A leucine in a surface loop stands out on the target, a lipoprotein, where the starting nanobody gathered aromatic and aliphatic side chains around it.

Target sequence: MKKLLVIAALLSLTACSKVSIENYEKISVGMEKAELEKVLGSADSCEEKTLHTNCVWGNESKNITVTLVSDRVTLFSKKGL

Starting nanobody: QVQLQESGGGLVQAGGSLRLSCAASGSGIIILWMGWYRQAPGKEREFVAGINYRGETSYADSVKGRFTISRDNDTVYLQMNSLKPEDTAVYYCAALVPLLDRGGEQEDYWGQGTQVTVSS

Here is the predicted structure of the unmutated complex.
């Protein structure tokens, strides 16, 4: 019972763990948000402003941050990768 | 405090060209991205073109191949060729500036707009 739960949790973690230098290197300026999410999965958080949206994948120590303008990648950076 | 000033708008016949400029000013400013939006009467403001500090560009599909954005320091240009009546709008400059004292955040700035009118 507990081993099956651990296996399911590990599979879930690996399926959601797309925060990597390999995936970071696939990001390009002008990429639409839908295409970006095919690479990184759904963002963990997004903050929408009037002109831009900042979305984050990962946690405080290991993350990818993308700035979107009109749903297109405009700036991106990494931490801890 | 950043100020954006557009210029270069005017009246032009269809098929003609215009070049818009937007100069950003302010003490010690860093500009991560600059771009152009437009708003026609009765329509929502829409993205036209943008360029980041590395010179990487993006364009709305409706202007690809006709418009070219470029940047020289804190001034951005929009070269508009093969203009159509549907390009008639107020064109707004926009910029993203980092909030250096807040780490990782950006602030939005907008110009006052410049009118472009394309007659048939």
């Amino acid at each position: 019972m507990k081993k099956l739960l651990v296996i399911a949790a590990l599979l879930s973690l690996t399926a959601c763990s797309k925060v990597s230098i390999e995936n970071y290197e696939k990001i390009s300026v002008g990429m639409e948000k839908a295409e970006l999410e095919k690479v990184l999965g759904s963002a963990d958080s997004c903050e929408e402003k009037t002109l831009h949206t900042n979305c984050v994948w990962g946690n405080e120590s290991k993350n990818i941050t993308v700035t979107l303008v009109s749903d297109r990648v405009t700036l991106f950076s990494k931490k801890g990768l | 405090q950043v100020q954006l000033q557009e210029s270069g708008g005017g009246l032009v016949q269809a098929g003609g060209s215009l070049r818009l400029s937007c100069a950003a000013s302010g003490s010690g400013i860093i500009i991560l991205w600059m771009g152009w939006y437009r708003q026609a009467p009765g329509k929502e403001r829409e993205f036209v073109a943008g360029i980041n500090y590395r010179g990487e560009t993006s364009y709305a599909d409706s202007v690809k191949g006709r418009f070219t954005i470029s940047r020289d320091n804190d001034t951005v240009y929009l070269q508009m060729n093969s203009l159509k009546p549907e390009d008639t709008a107020v064109y707004y400059c926009a910029a993203l500036v980092p909030l250096l004292d807040r780490g990782g955040e950006q602030e939005d700035y907008w110009g006052q707009g410049t009118q472009v009118t394309v007659s048939s």

That leucine, L51, sat beside H52, with strand residues such as V69 and T74 extending the site. Numbering is sequential along each chain, not by an antibody scheme. All structures and binding outcomes here were computed, and none was tested experimentally. Each candidate was compared with the parent sequence, the best design up to then.

## Candidate 1

The binder's CDR2 changed from Y to R at position 59, where tyrosine had grazed target R72. The predicted likelihood of binding hardly moved, and the parent stayed. Arginine also just brushed R72, suggesting a peripheral position.

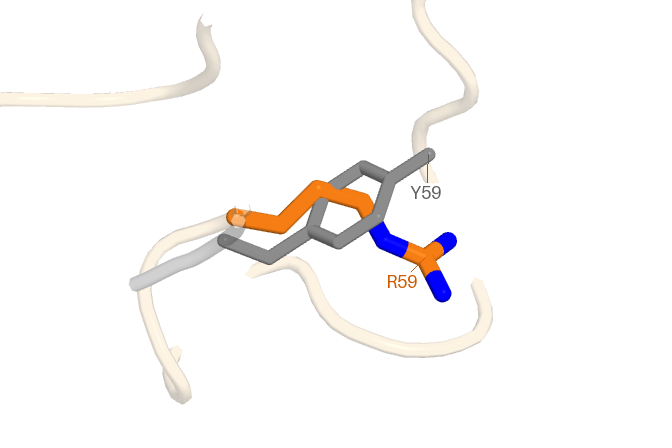
Y to R at position 59, with no target residue near enough to draw; close-ups show old side chains gray, new ones orange and target residues blue. The close-ups each come from a single predicted structure, whose polar contacts are dashed; some don't hold up in repeat predictions, and the text doesn't count them.

## Candidate 2

CDR3 took L to Y at position 96 and D to Y at position 108. Leucine had packed against target L51 and H52, while aspartate hydrogen-bonded to that loop. The model judged binding far less likely and found no reliable pose. Crowding or lost hydrogen bonds could be responsible.

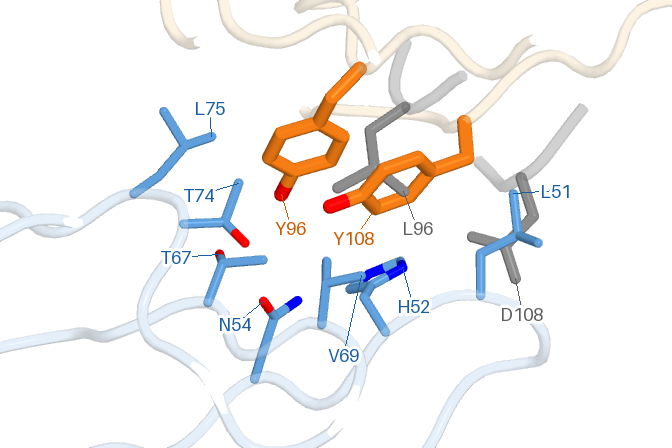
L to Y at position 96 and D to Y at position 108, with target L51, H52 and T67.

## Candidate 3

This candidate combined W to N at position 33, N to L at position 52 and Q to T at position 106. Tryptophan had covered target L51, V69 and T74; asparagine had hydrogen-bonded to the T74 backbone, and glutamine to H52, N54 and T67. Binding was predicted to be less likely. The pose was uncertain, and no mutation could be blamed individually.

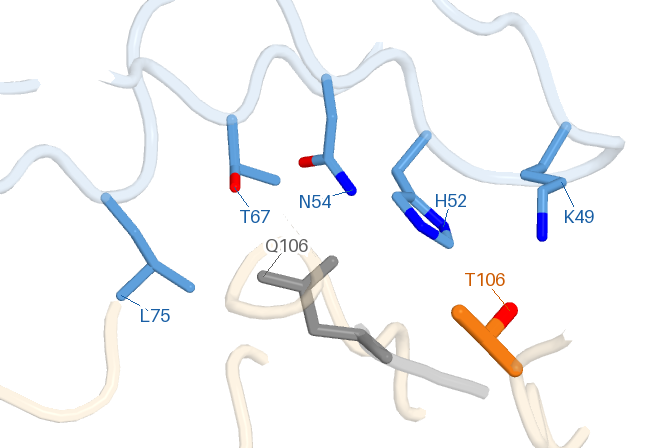
Q to T at position 106, overlaid on the parent's pose, with target H52, N54 and T67.

## Candidate 4

W to F at position 33 accompanied A to L at position 95. Tryptophan had lain against target L51, V69 and T74, whereas alanine scarcely reached L51. By the model, this candidate was less likely to bind, and its placement was unclear. Either the smaller ring or the bulkier leucine may have disturbed the fit.

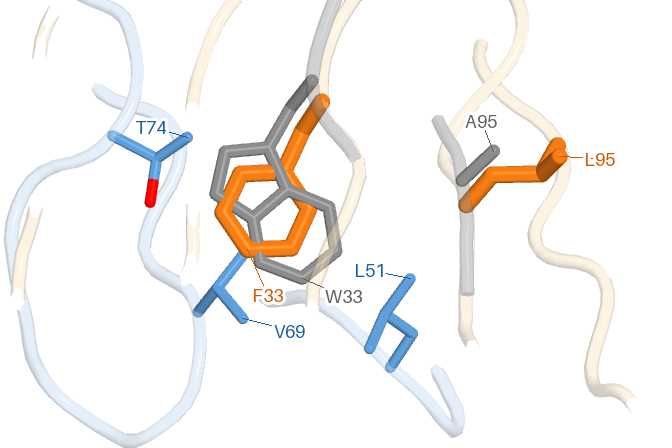
W to F at position 33 and A to L at position 95, with target L51, V69 and T74.

## Candidate 5

Q to T at position 106 came alone, replacing the hydrogen-bond partner of target H52, N54 and T67. Modelled binding became less likely, with no dependable pose. Threonine is polar too, but was probably too short to span those residues.

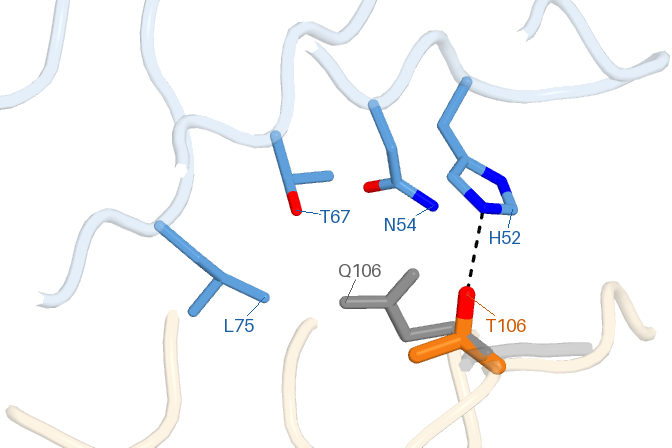
Q to T at position 106, with target H52, N54 and T67.

## Candidate 6

The mutations were N to Y at position 52, E to Q at position 56 and E to Q at position 107. Asparagine had bonded to the backbone of target T74; binder E56 had touched target V29, and E107 had no lasting contact. The model rated this candidate more likely to bind, and it became the parent.

Tyrosine packed against target V29, G30 and T74, while Q56 only skimmed V29 and Q107 stayed free. Binder D108 gained hydrogen bonds to target T50 and the H52 backbone, though some packing elsewhere was lost. The ring's broader coverage plausibly helped, but so might the removal of negative charge.

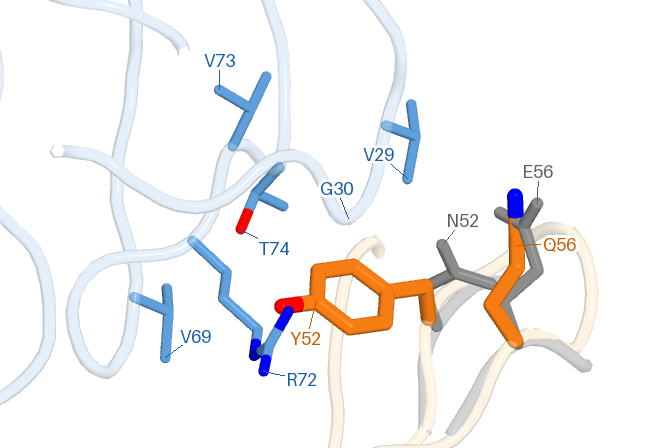
N to Y at position 52 and E to Q at position 56, with the old binder overlaid on the new pose, beside target V29, G30 and T74.

## Candidate 7

W to I at position 33 joined A to Q at position 95 and D to W at position 108. The old residues all met target L51, alanine only faintly, and aspartate hydrogen-bonded along T50 to H52. The computed chance of binding fell sharply, and no convincing pose emerged. Losing aspartate's bonds was one possible cause.

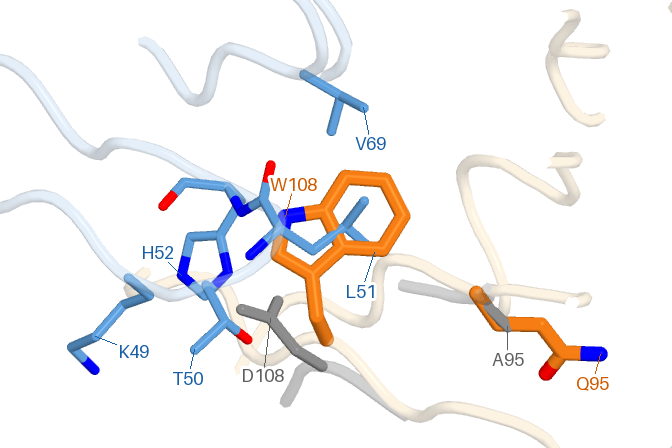
D to W at position 108 and A to Q at position 95, overlaid on the parent's pose, with target T50, L51 and H52.

## Candidate 8

The sole mutation was L to I at position 96, where leucine now rested against target H52 and T74. The model found this candidate far less likely to bind and could not place it reliably. Isoleucine is equally hydrophobic but branches nearer the backbone, so shape probably mattered.

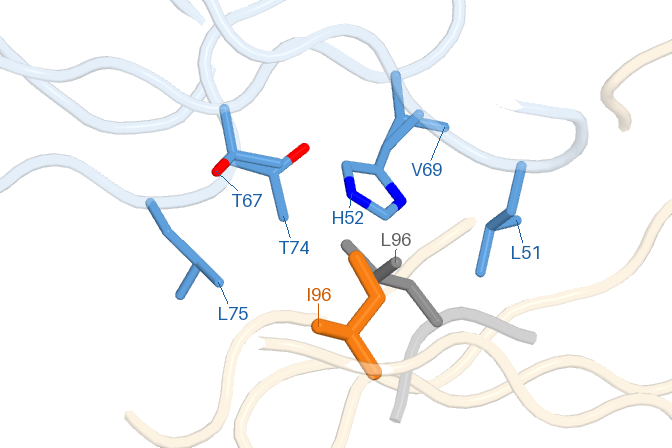
L to I at position 96, with target L51, H52 and T74.

## Candidate 9

Y to L at position 52 removed the ring lying against target V29, G30 and T74. Binding was less likely, by the model. Leucine touched R72 and T74 but missed V29 and G30, and binder Y37 and W110 lost hydrogen bonds to the target. A smaller, nonpolar side chain apparently served this patch less well.

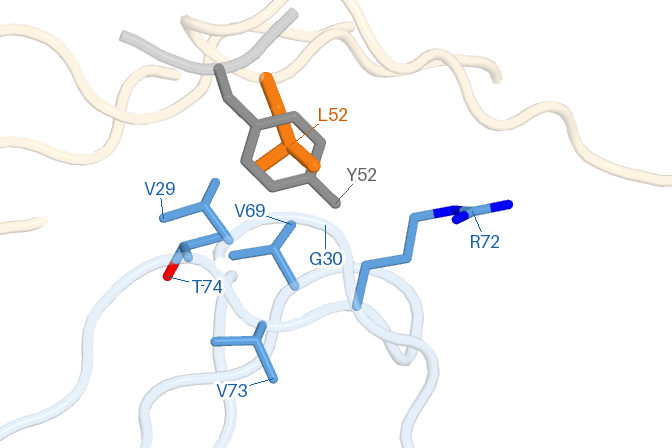
Y to L at position 52, with target V29, G30, R72 and T74.

## Candidate 10

D to Q at position 108 replaced the carboxylate that bonded to the target backbone from T50 to H52, and to the T50 and H52 side chains. The prediction turned strongly against binding, with no settled pose. Glutamine is longer and neutral, and presumably could not reproduce that compact network.

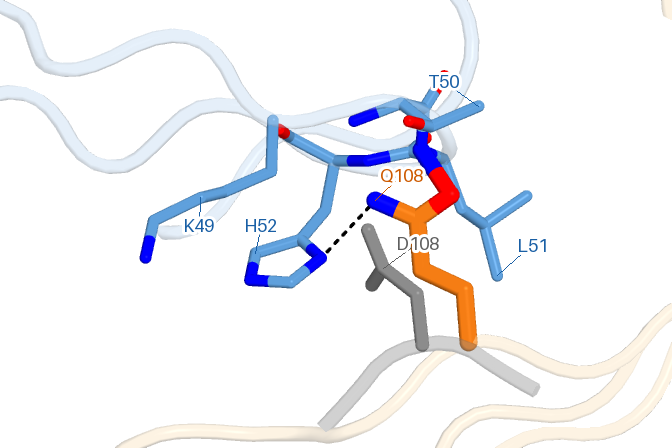
D to Q at position 108, with target T50, L51 and H52.

## Candidate 11

Y to L at position 52 returned alongside Q to E at position 106. Tyrosine had contacted target V29, G30 and T74, and glutamine had bonded to T67. The model considered binding less likely. Leucine retained only T74, while glutamate kept the T67 bond and touched H52. Since leucine alone had already been unfavorable, glutamate's effect remained unclear.

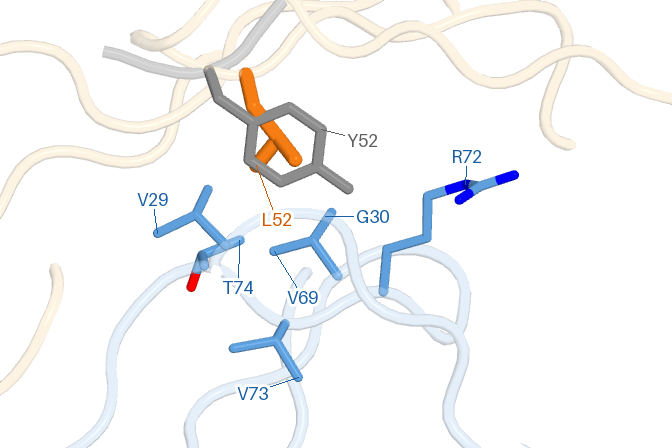
Y to L at position 52, with target V29, G30 and T74.

## Candidate 12

This candidate carried L to Q at position 32, A to D at position 94 and L to Y at position 96. The originals had packed against target L75, L51, and H52 with T74, respectively. Its modelled prospects of binding were much poorer, and its pose unresolved. Polar groups facing leucines, or the bulky tyrosine, could explain this.

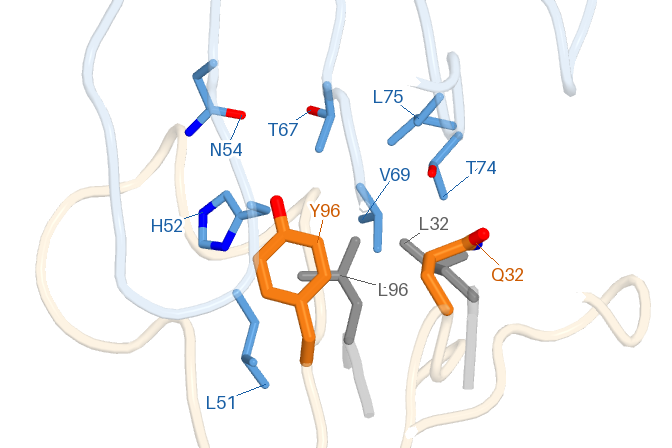
L to Y at position 96 and L to Q at position 32, with target H52, T74 and L75.

## Candidate 13

CDR1 changed from W to Y at position 33, where tryptophan sat against target L51 and V69. By the model, binding became far more likely, making this the new parent. Tyrosine kept both contacts. Meanwhile binder Y52 gave up target G30, hydrogen-bonded to the V69 backbone and packed against R72, and binder R54 reached target V29. The slimmer ring may have let CDR2 settle more closely.

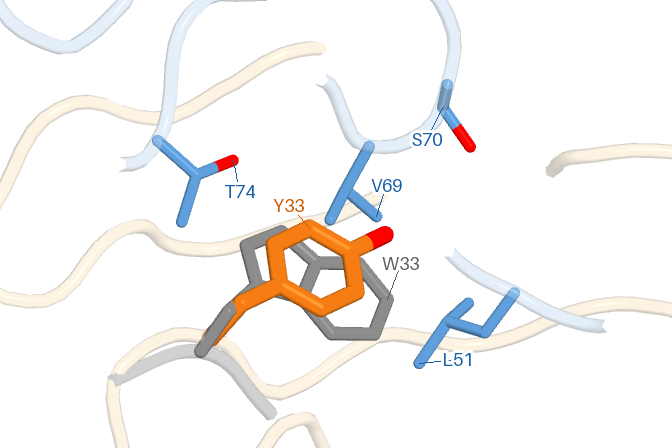
W to Y at position 33, with target L51, V69 and T74.

## Candidate 14

Y to F at position 52 was paired with S to T at position 58. Tyrosine had bonded to the backbone of target V69, and serine to R72. The candidate was computed to be less likely to bind. Phenylalanine preserved the packing but lacked the V69 bond, while threonine kept serine's contacts. The missing hydroxyl was the likelier cause, though it was not tested alone.

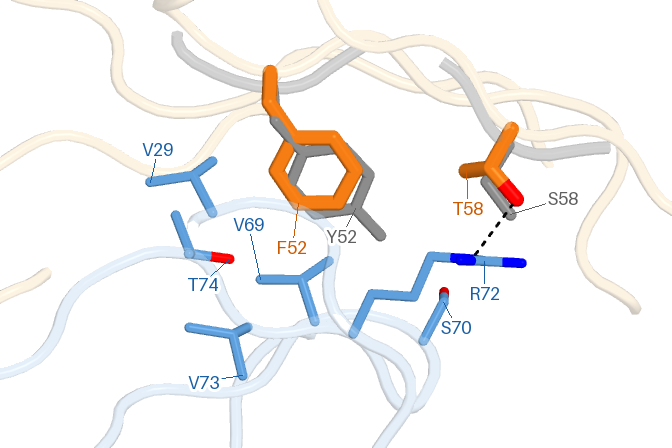
Y to F at position 52 and S to T at position 58, with target V69, R72 and T74.

## Candidate 15

S to A at position 58 came with P to I at position 98. Serine had hydrogen-bonded to target R72; proline had no persistent contact. Predicted binding grew more likely, and both mutations entered the parent. Alanine still packed against R72, and isoleucine made no steady contact. Elsewhere, binder L32 met target L75, binder L96 met V69, and binder Q106 bonded to H52. Serine's bond seemed dispensable, but either mutation might have produced the gain.

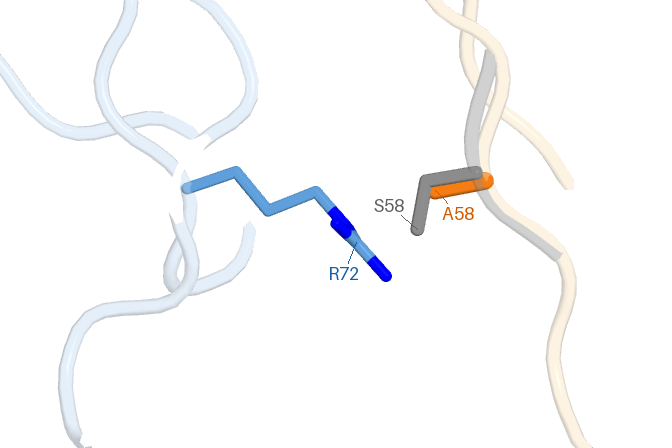
S to A at position 58, with target R72.

## Candidate 16

L to P at position 32, Y to L at position 33 and A to W at position 94 altered residues touching target L75, L51 with V69, and L51, respectively. The model made binding far less likely and offered no trustworthy pose. Backbone strain, a lost ring or crowding could each have contributed.

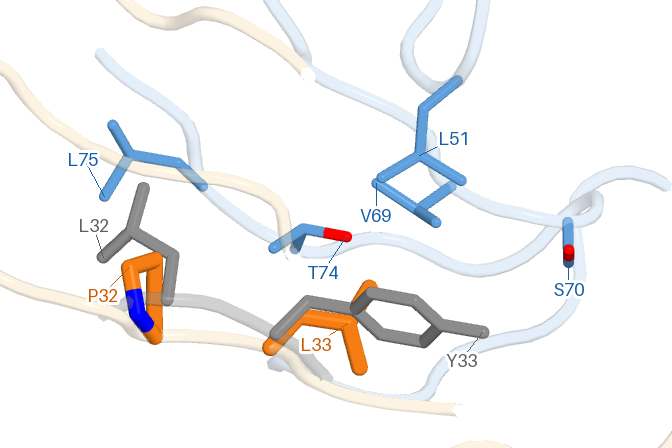
Y to L at position 33 and L to P at position 32, overlaid on the parent's pose, with target L51, V69 and L75.

## Candidate 17

Y to W at position 52 replaced the ring that bonded to the backbone of target V69 and lay against R72 and T74. The modelled likelihood of binding was about the same, so tyrosine stayed. Tryptophan packed against V29, R72 and T74 and hydrogen-bonded to T74. One aromatic hydrogen-bond donor could apparently stand in for another.

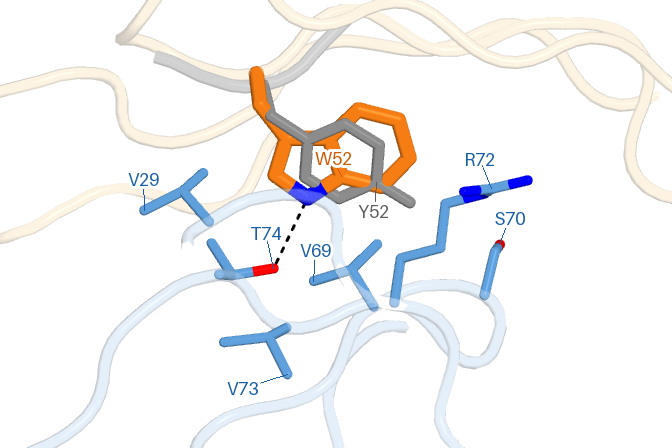
Y to W at position 52, with target V29, V69, R72 and T74.

## Candidate 18

The mutations were Y to F at position 53, A to S at position 95 and L to E at position 96. Tyrosine had touched target V29, alanine had grazed L51, and leucine had packed against H52 and V69. Binding became much less likely in the model. Phenylalanine lost contact, serine still grazed L51, and glutamate kept leucine's partners while bonding to T74. Binder D108 and W110 each lost a contact with target T50. Burying a charge may have cost more than the new bond returned.

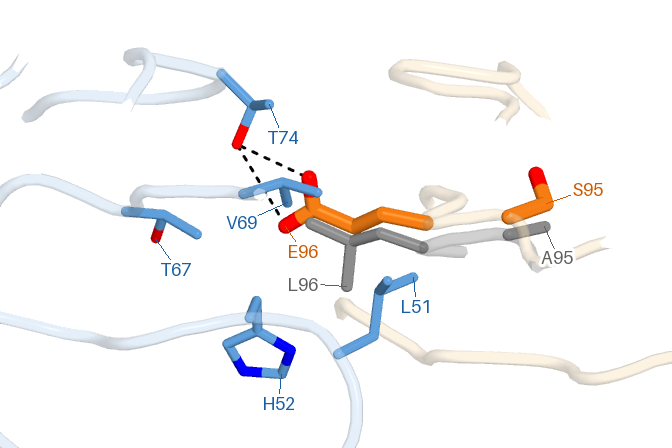
L to E at position 96 and A to S at position 95, with target L51, H52, V69 and T74.

## What the target wants

Candidate 15 was the best overall, carrying binder Y33, Y52, Q56, A58, I98 and Q107. By the model, it was far more likely to bind than the starting nanobody, and its interface was confidently predicted.

Final sequence: QVQLQESGGGLVQAGGSLRLSCAASGSGIIILYMGWYRQAPGKEREFVAGIYYRGQTAYADSVKGRFTISRDNDTVYLQMNSLKPEDTAVYYCAALVILLDRGGEQQDYWGQGTQVTVSS

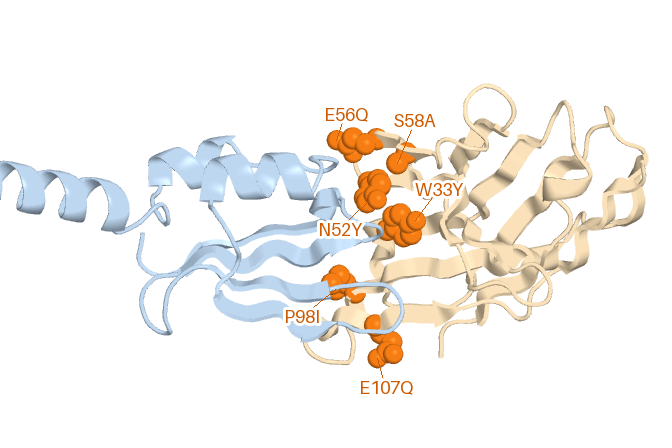
The final complex, with the target pale blue, the binder pale orange and side chains that differ from the start as orange spheres.

The predictions favor surrounding target L51 with binder Y33, Y37, A94 and W110, with tyrosine preferred over tryptophan at position 33. They favor a short carboxylate at position 108 for the target's T50 to H52 loop, leucine at position 96 against H52 and V69, and a long polar side chain at position 106 reaching H52, N54 and T67. Binder position 52 appears to need an aromatic hydrogen-bond donor, tyrosine or tryptophan, beside target R72 and T74.

The clearest things to avoid, by the model, are leucine at binder position 52, isoleucine at 96, threonine at 106 and glutamine at 108. Bulky or charged replacements for A94 and L96 also look unfavorable, although they appeared only alongside other mutations.